# Side-chain swaps in an antibody Fv against a DUF4325 protein

The target is a DUF4325 domain-containing protein from Pasteurellaceae.

Target sequence: MTILYVKDFSTTPGARYRHLGKASGEEFRDDVLVPEFEKNKNLIVNLDGVRGYGSSFLDEAFAGLVRLNKFSEDEIKTLVSNIQSTNQSWITELTGYVNDALSAEGSEGK

Starting Fv, numbered sequentially along each chain: VH: QVQLQQPGAELVQPGTSVRLSCKASGYTFTDANMHWVKQRPGQGLEWIGEIFILLDFINYNEKFKTKATLTVDKSSSTAYMQLSSLTSEDSAVYYCTRVEGSTNAGTYWGQGTLVTVSA VL: DIQMTQSPASLSASVGETVTITCRASGNIFNFLAWYQQKQGKSPQLLVYNADNLADGVPSRFSGSESGTQYSLKINSLQPEDFGSYYCQHRVLRPMTFGSGTKLELK

All structures and outcomes here are computed predictions, and none has been checked by experiment.

## CDR3 loops and their neighbors

Step 1. VH S102 rests on target T86, and VL V92 on target M1. Does pairing VH S102K with VL V92L help or hurt?

Prediction: Neither, so the starting Fv remains the working design. K102 finds no lasting partner, while L92 moves to target I44. Leucine may simply trade one hydrophobic contact for another.

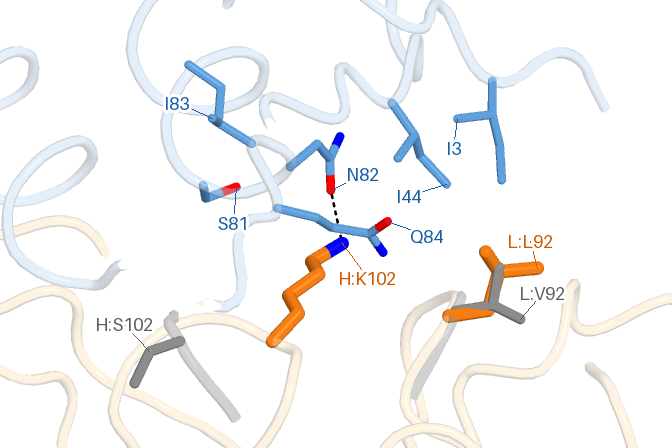
VH S102K and VL V92L near target I44, S81 and Q84, with old side chains gray, new ones orange and target residues blue. These views use one predicted model apiece and draw its polar contacts as dashes; the text counts only contacts that most of the models share.

Step 2. VH F57 lies against target K77, T78 and S81, and the VH G101 backbone hydrogen-bonds to target Q88. How would you describe the impact of VH F57T with G101E?

Prediction: Strongly negative, most likely. No reliable bound arrangement emerges. Threonine probably covers too little of the helix, and glutamate adds a charge that may be hard to accommodate.

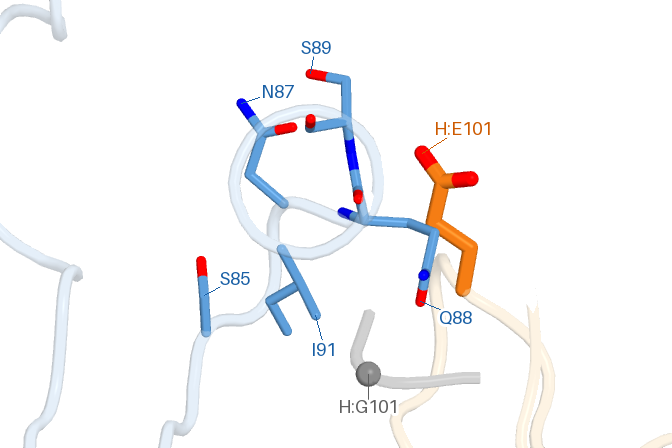
VH G101E overlaid on the earlier pose, near target S85, Q88 and I91.

Step 3. In CDR-H2, F52 contacts target S81, L54 meets T95 and N99, and D56 grazes K77. VH L55 covers target K77, V80, T95 and N99, its backbone hydrogen-bonding to K77. Does VH F52L, L54K, L55S and D56E together gain or lose predicted affinity?

Prediction: It loses a great deal, and its placement becomes uncertain. Replacing both leucines with polar residues plausibly strips the loop of its hydrophobic grip.

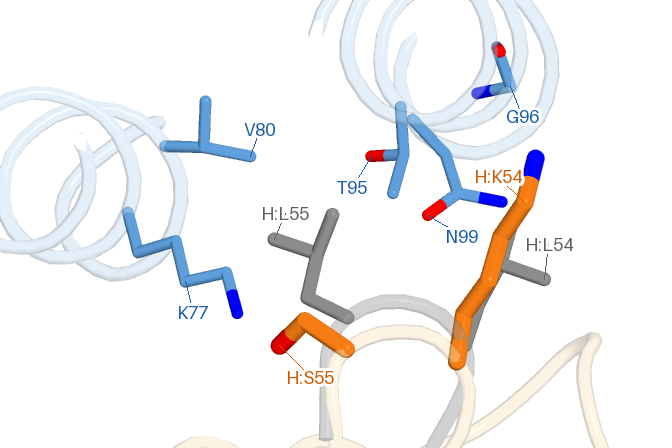
VH L54K and L55S overlaid on the earlier pose, near target K77, V80, T95 and N99.

## The target's N-terminal patch and Q84

Step 4. VH L54 contacts target T95 and N99, and VH N59 brushes S81. VL F32 sits on target I3 and Q84, and VL L93 on M1. Is VH L54Y and N59D with VL F32W and L93V a stronger binder, a weaker binder or no change?

Prediction: A much weaker binder, with no convincing docked structure. The two larger rings may crowd the interface, though four simultaneous swaps obscure the cause.

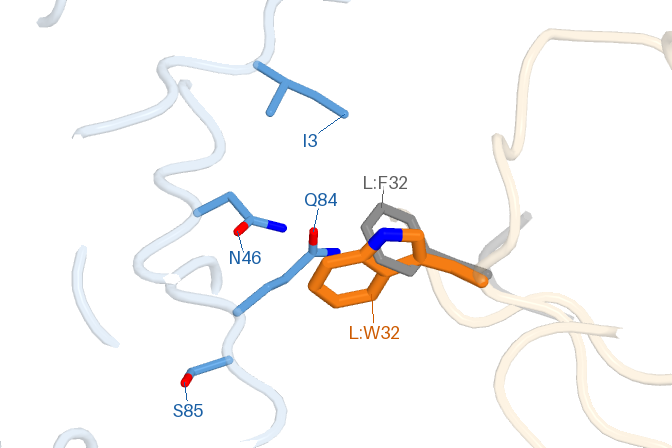
VL F32W overlaid on the earlier pose, near target I3, N46 and Q84.

Step 5. VL F30 covers target M1 and I3, and VL V92 also touches M1. Does VL F30Y with V92R make the modelled association less stable?

Prediction: Yes, far less stable, and no clear binding mode remains. Both swaps bring polar groups to a greasy patch, where arginine's charge could be especially costly to bury.

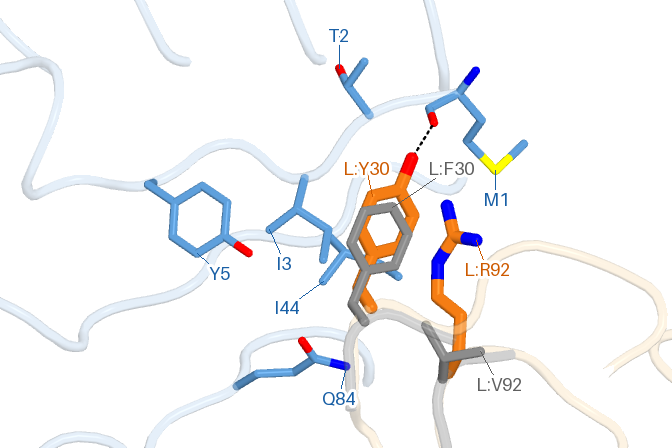
VL F30Y and V92R near target M1, I3 and I44.

Step 6. VH S102 touches target T86, and VL F32 lies on target I3 and Q84. Does VH S102N with VL F32Y help or hurt?

Prediction: It helps, and both swaps enter the working design. VL Y32 keeps the ring contacts and adds a hydrogen bond to target N46, while VH N102 bonds to the target backbone at S81 and I83. The VL R91 backbone also gains a bond to target Q84. Better polar pairing probably contributes, but neither swap can take sole credit.

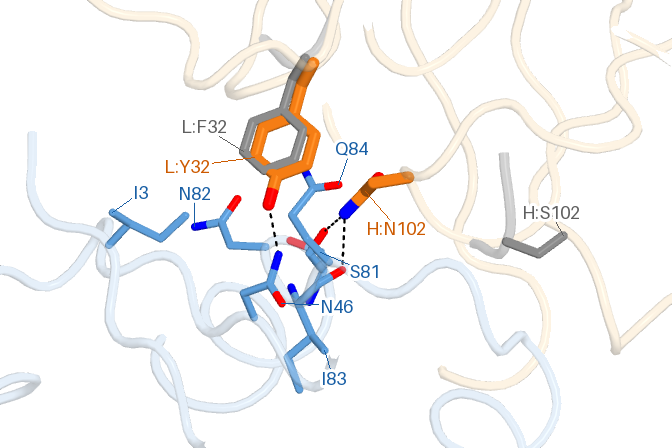
VH S102N and VL F32Y near target N46, S81, I83 and Q84.

## CDR-H2 and the target helices

Step 7. VH L54 now contacts target T95, VH F57 covers K77, T78 and S81, and VH E100 meets Q88. VL N50 skims target T86. What is the impact of VH L54Y, F57Y and E100Q with VL N50G?

Prediction: Strongly negative, most likely. Y54 adds target G96, Y57 hydrogen-bonds to T78 but leaves S81, Q100 keeps Q88, and G50 has no steady contact. VL R91 loses its bond to target Q84 and VL R94 its packing on S81, suggesting that local gains disturb the wider fit.

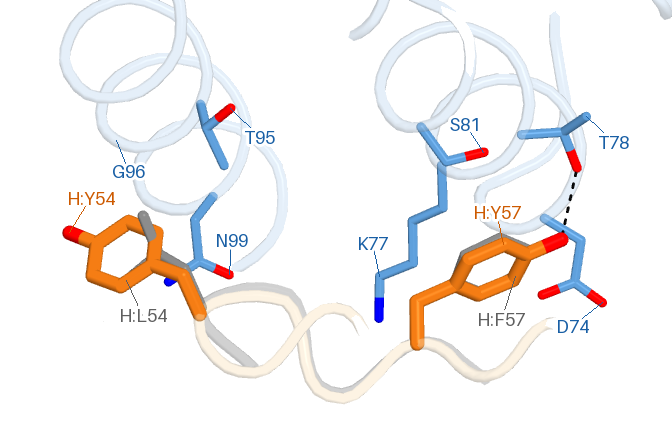
VH L54Y and F57Y near target K77, T78, T95 and G96.

Step 8. With VH L54 still on target T95 and VH F57 on K77, T78 and S81, does VH L54D with F57Y gain or lose predicted affinity?

Prediction: It loses heavily. The Fv shifts, putting D54 on target M1 and Y57 on Q84, and contacts with target T86, Q88 and N99 drop away. Aspartate may be a poor substitute where leucine lay against the helix.

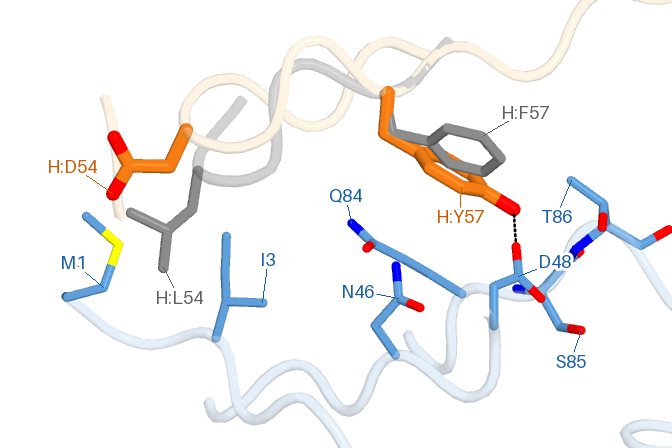
VH L54D and F57Y near target M1, I3 and Q84.

Step 9. VH F52 now spans target V80, S81 and T95, and VH T103 contacts S85 and T86. Is VH F52L with T103S a stronger binder, a weaker binder or no change?

Prediction: A stronger binder, and it becomes the working design. L52 keeps only target S81, and S103 just reaches T86. VL L93 leaves target I44, but VH D31 gains packing and a backbone hydrogen bond with T92. Smaller side chains may let CDR-H1 settle closer.

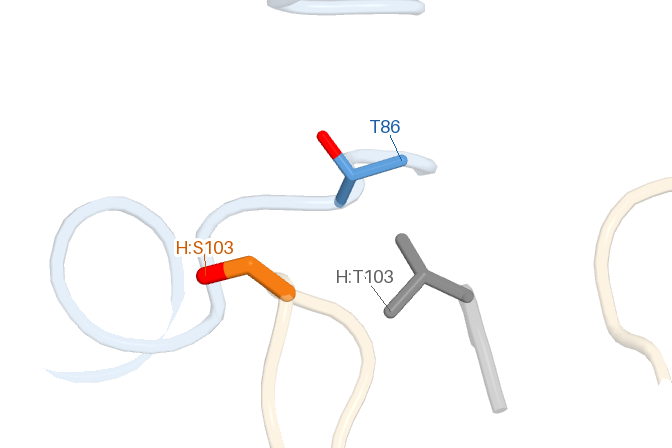
VH T103S beside target T86.

Step 10. VH L55 covers target K77, V80, T95 and N99, while VH N102 now only brushes S85 and T86. Does VH L55Q with N102S make the modelled association less stable?

Prediction: Yes, much less stable. S102 hydrogen-bonds to target I83, Q84 and S85, but Q55 retains only T95. VH D31 also loses target T92, and VH L54 loses N99. The new bonds apparently cannot repay the lost leucine packing.

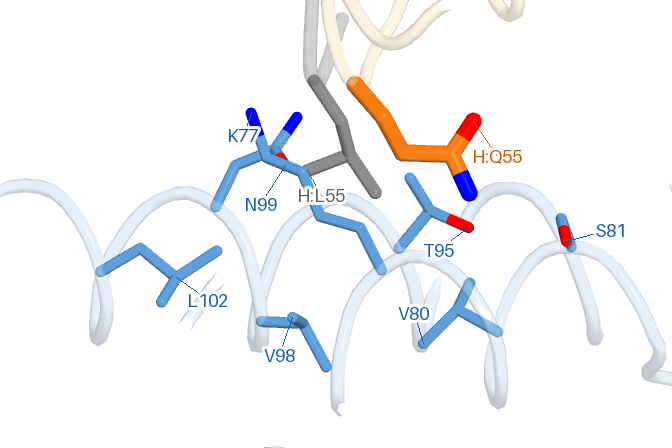
VH L55Q near target K77, V80, T95 and N99.

## Around target Q88, S81 and I44

Step 11. VH G101 lightly touches target S85 and Q88, and VL L93 rests on target M1. Does VH G101N with VL L93V help or hurt?

Prediction: Neither, and the working design stands. N101 contacts target I91 and makes a backbone bond to Q88, while V93 only grazes I44. Either both swaps are mild or their effects cancel.

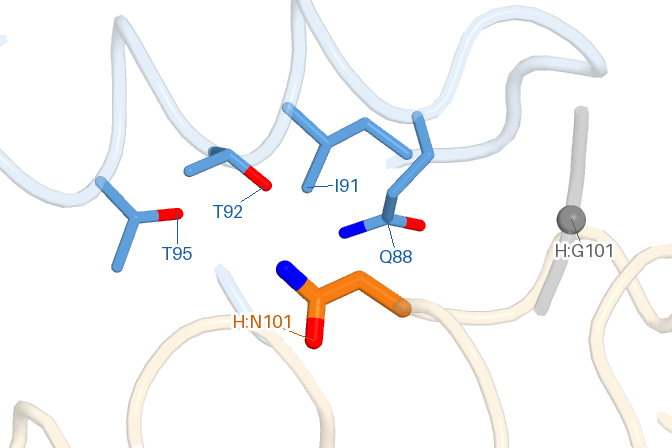
VH G101N near target Q88, I91 and T92.

Step 12. VH N102 skims target S85 and T86, and VL L93 contacts target M1. How would you describe the impact of VH N102I with VL L93F?

Prediction: Negative, most likely. I102 meets target Q84, and F93 reaches T2 and I44. However, VL F30 loses target M1 and VL R91 loses its bond to Q84, so the added bulk may unseat VL.

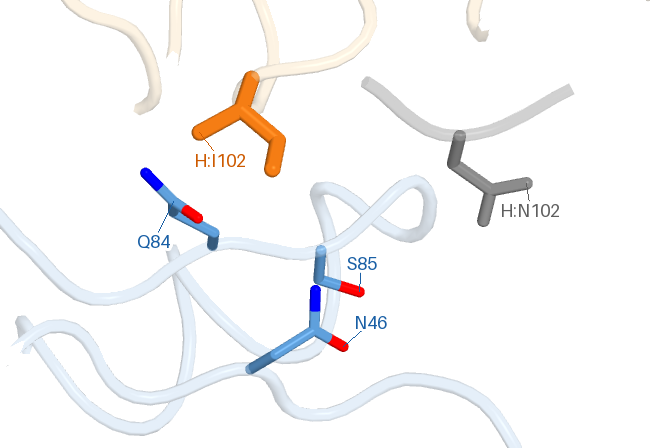
VH N102I near target N46, Q84 and S85.

Step 13. VH A32, VH N104 and VL N31 have no consistent target partners. VL R94 lies on target S81 and hydrogen-bonds to its backbone and to N82. Does VH A32Y and N104K with VL N31G and R94H gain or lose predicted affinity?

Prediction: It gains, and all four swaps join the working design. VH Y32 settles on target Q88, K104 grazes T86, and G31 stays uninvolved. H94 keeps the packing on target S81 without arginine's bonds. VL V92 gains a backbone bond to target Q84, and VL L93 regains I44. These additions may outweigh the lost bonds, though no swap is tested alone.

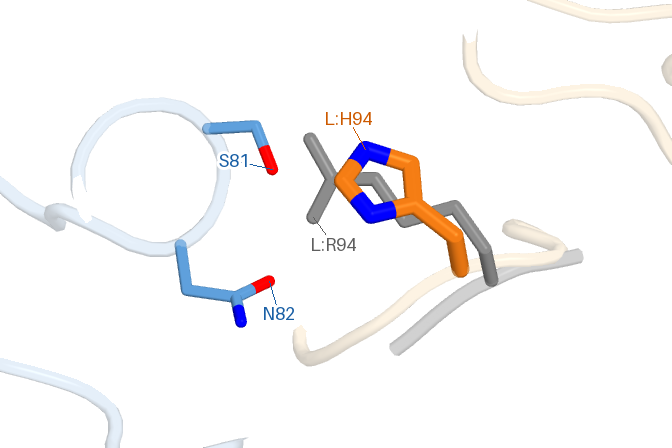
VL R94H beside target S81 and N82.

## Contacts across both chains

Step 14. VH L55 covers target K77, V80, T95 and N99, VH N59 hydrogen-bonds to S81, and VH N102 now bonds to Q84. VL V92 touches target M1, its backbone bonding to Q84. Is VH L55M, N59G and N102D with VL V92A a stronger binder, a weaker binder or no change?

Prediction: A much weaker binder. M55 preserves leucine's contacts, but G59 leaves target S81, D102 turns to T86 and Q88, and A92 makes only glancing contacts. Losing two bonds to target Q84 is a plausible cause.

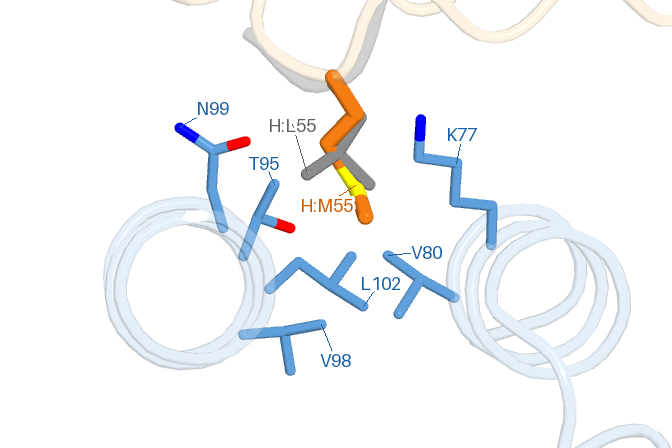
VH L55M near target K77, V80, T95 and N99.

Step 15. VH Y32 rests on target Q88, which VH E100 brushes, and VH L55 occupies its site by target V80. VL L93 spans target M1 and I44. Does VH Y32L, L55R and E100D with VL L93G make the modelled association less stable?

Prediction: Yes, far less stable, with no dependable pose. Arginine would put positive charge beside target K77, and glycine removes a hydrophobic side chain altogether. Either could contribute.

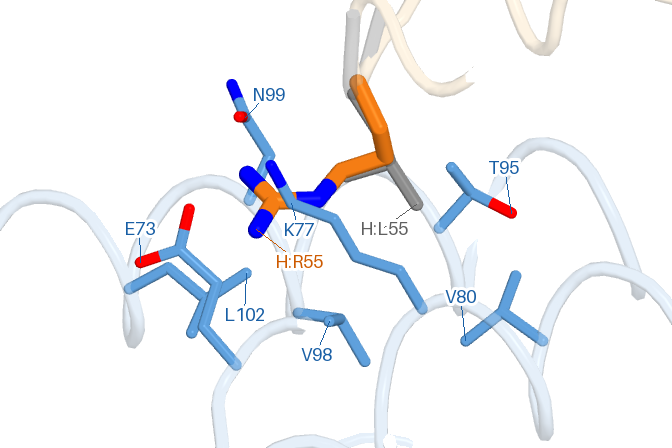
VH L55R overlaid on the earlier pose, near target K77, V80 and N99.

Step 16. VH N59 hydrogen-bonds to target S81, and VL F30 covers target M1 and I3. Does VH N59T with VL F30L help or hurt?

Prediction: Neither, so the working design is unchanged. L30 keeps both contacts, suggesting that a ring is unnecessary there. T59 loses the bond, while VH F57 picks up target S81 and perhaps compensates.

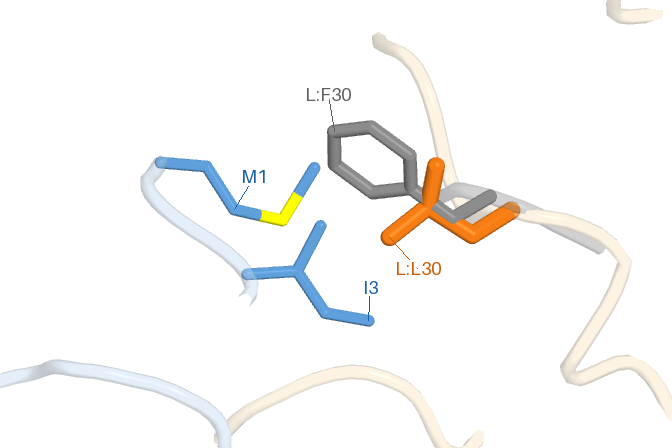
VL F30L beside target M1 and I3.

Step 17. VH L55 contacts target K77, V80, T95 and N99, and VH F57 lies along D74, K77 and T78. What is the impact of VH L55T with F57L?

Prediction: Strongly negative, most likely. The Fv finds no well-defined position. Shrinking both side chains probably leaves too little surface against the helices.

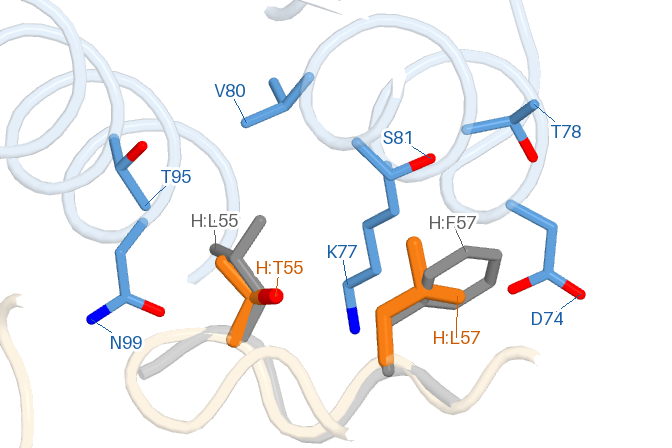
VH L55T and F57L overlaid on the earlier pose, near target K77, T78, V80 and T95.

## What the target wants from a binder

The best design comes from step 13 and is predicted to bind far better than the start, with a confidently modelled interface. It carries VH A32Y, F52L, S102N, T103S and N104K, plus VL N31G, F32Y and R94H.

Its sequence: VH: QVQLQQPGAELVQPGTSVRLSCKASGYTFTDYNMHWVKQRPGQGLEWIGEILILLDFINYNEKFKTKATLTVDKSSSTAYMQLSSLTSEDSAVYYCTRVEGNSKAGTYWGQGTLVTVSA VL: DIQMTQSPASLSASVGETVTITCRASGNIFGYLAWYQQKQGKSPQLLVYNADNLADGVPSRFSGSESGTQYSLKINSLQPEDFGSYYCQHRVLHPMTFGSGTKLELK

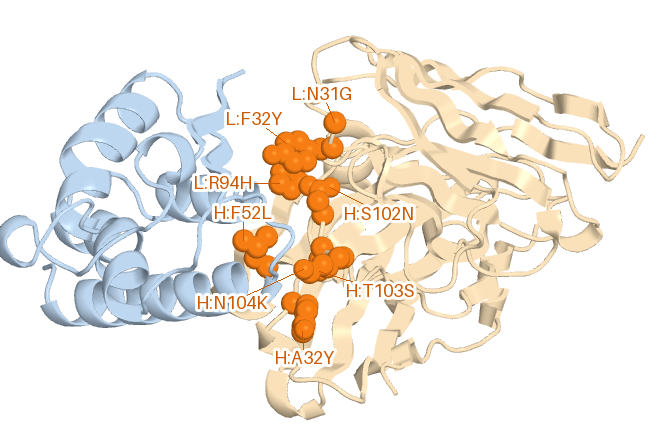
The final complex, with the target pale blue, the binder pale orange and changed side chains as orange spheres.

On the target helices, the predictions favor hydrophobic CDR-H2 side chains: VH L54 against T95 and N99, VH L55 across K77, V80, T95 and N99, and VH F57 along D74, K77 and T78. Every variant altering one of these fares far worse, although each also carries other swaps.

At target M1, I3 and I44, they favor nonpolar residues at VL 30, 92 and 93. Leucine appears acceptable at 30 and 92, and valine at 93.

Between these patches, they favor a polar network. VH N102 and the backbones of VL R91 and V92 bond to target Q84, while VL Y32 lies on it and bonds to N46. Nearby, VH Y32 covers target Q88, and the VH D31 backbone bonds to Q88 and T92.

The predictions argue against putting charge on either hydrophobic patch, shrinking VH L55 or F57, and accepting a new local contact at the expense of the bonds to target Q84.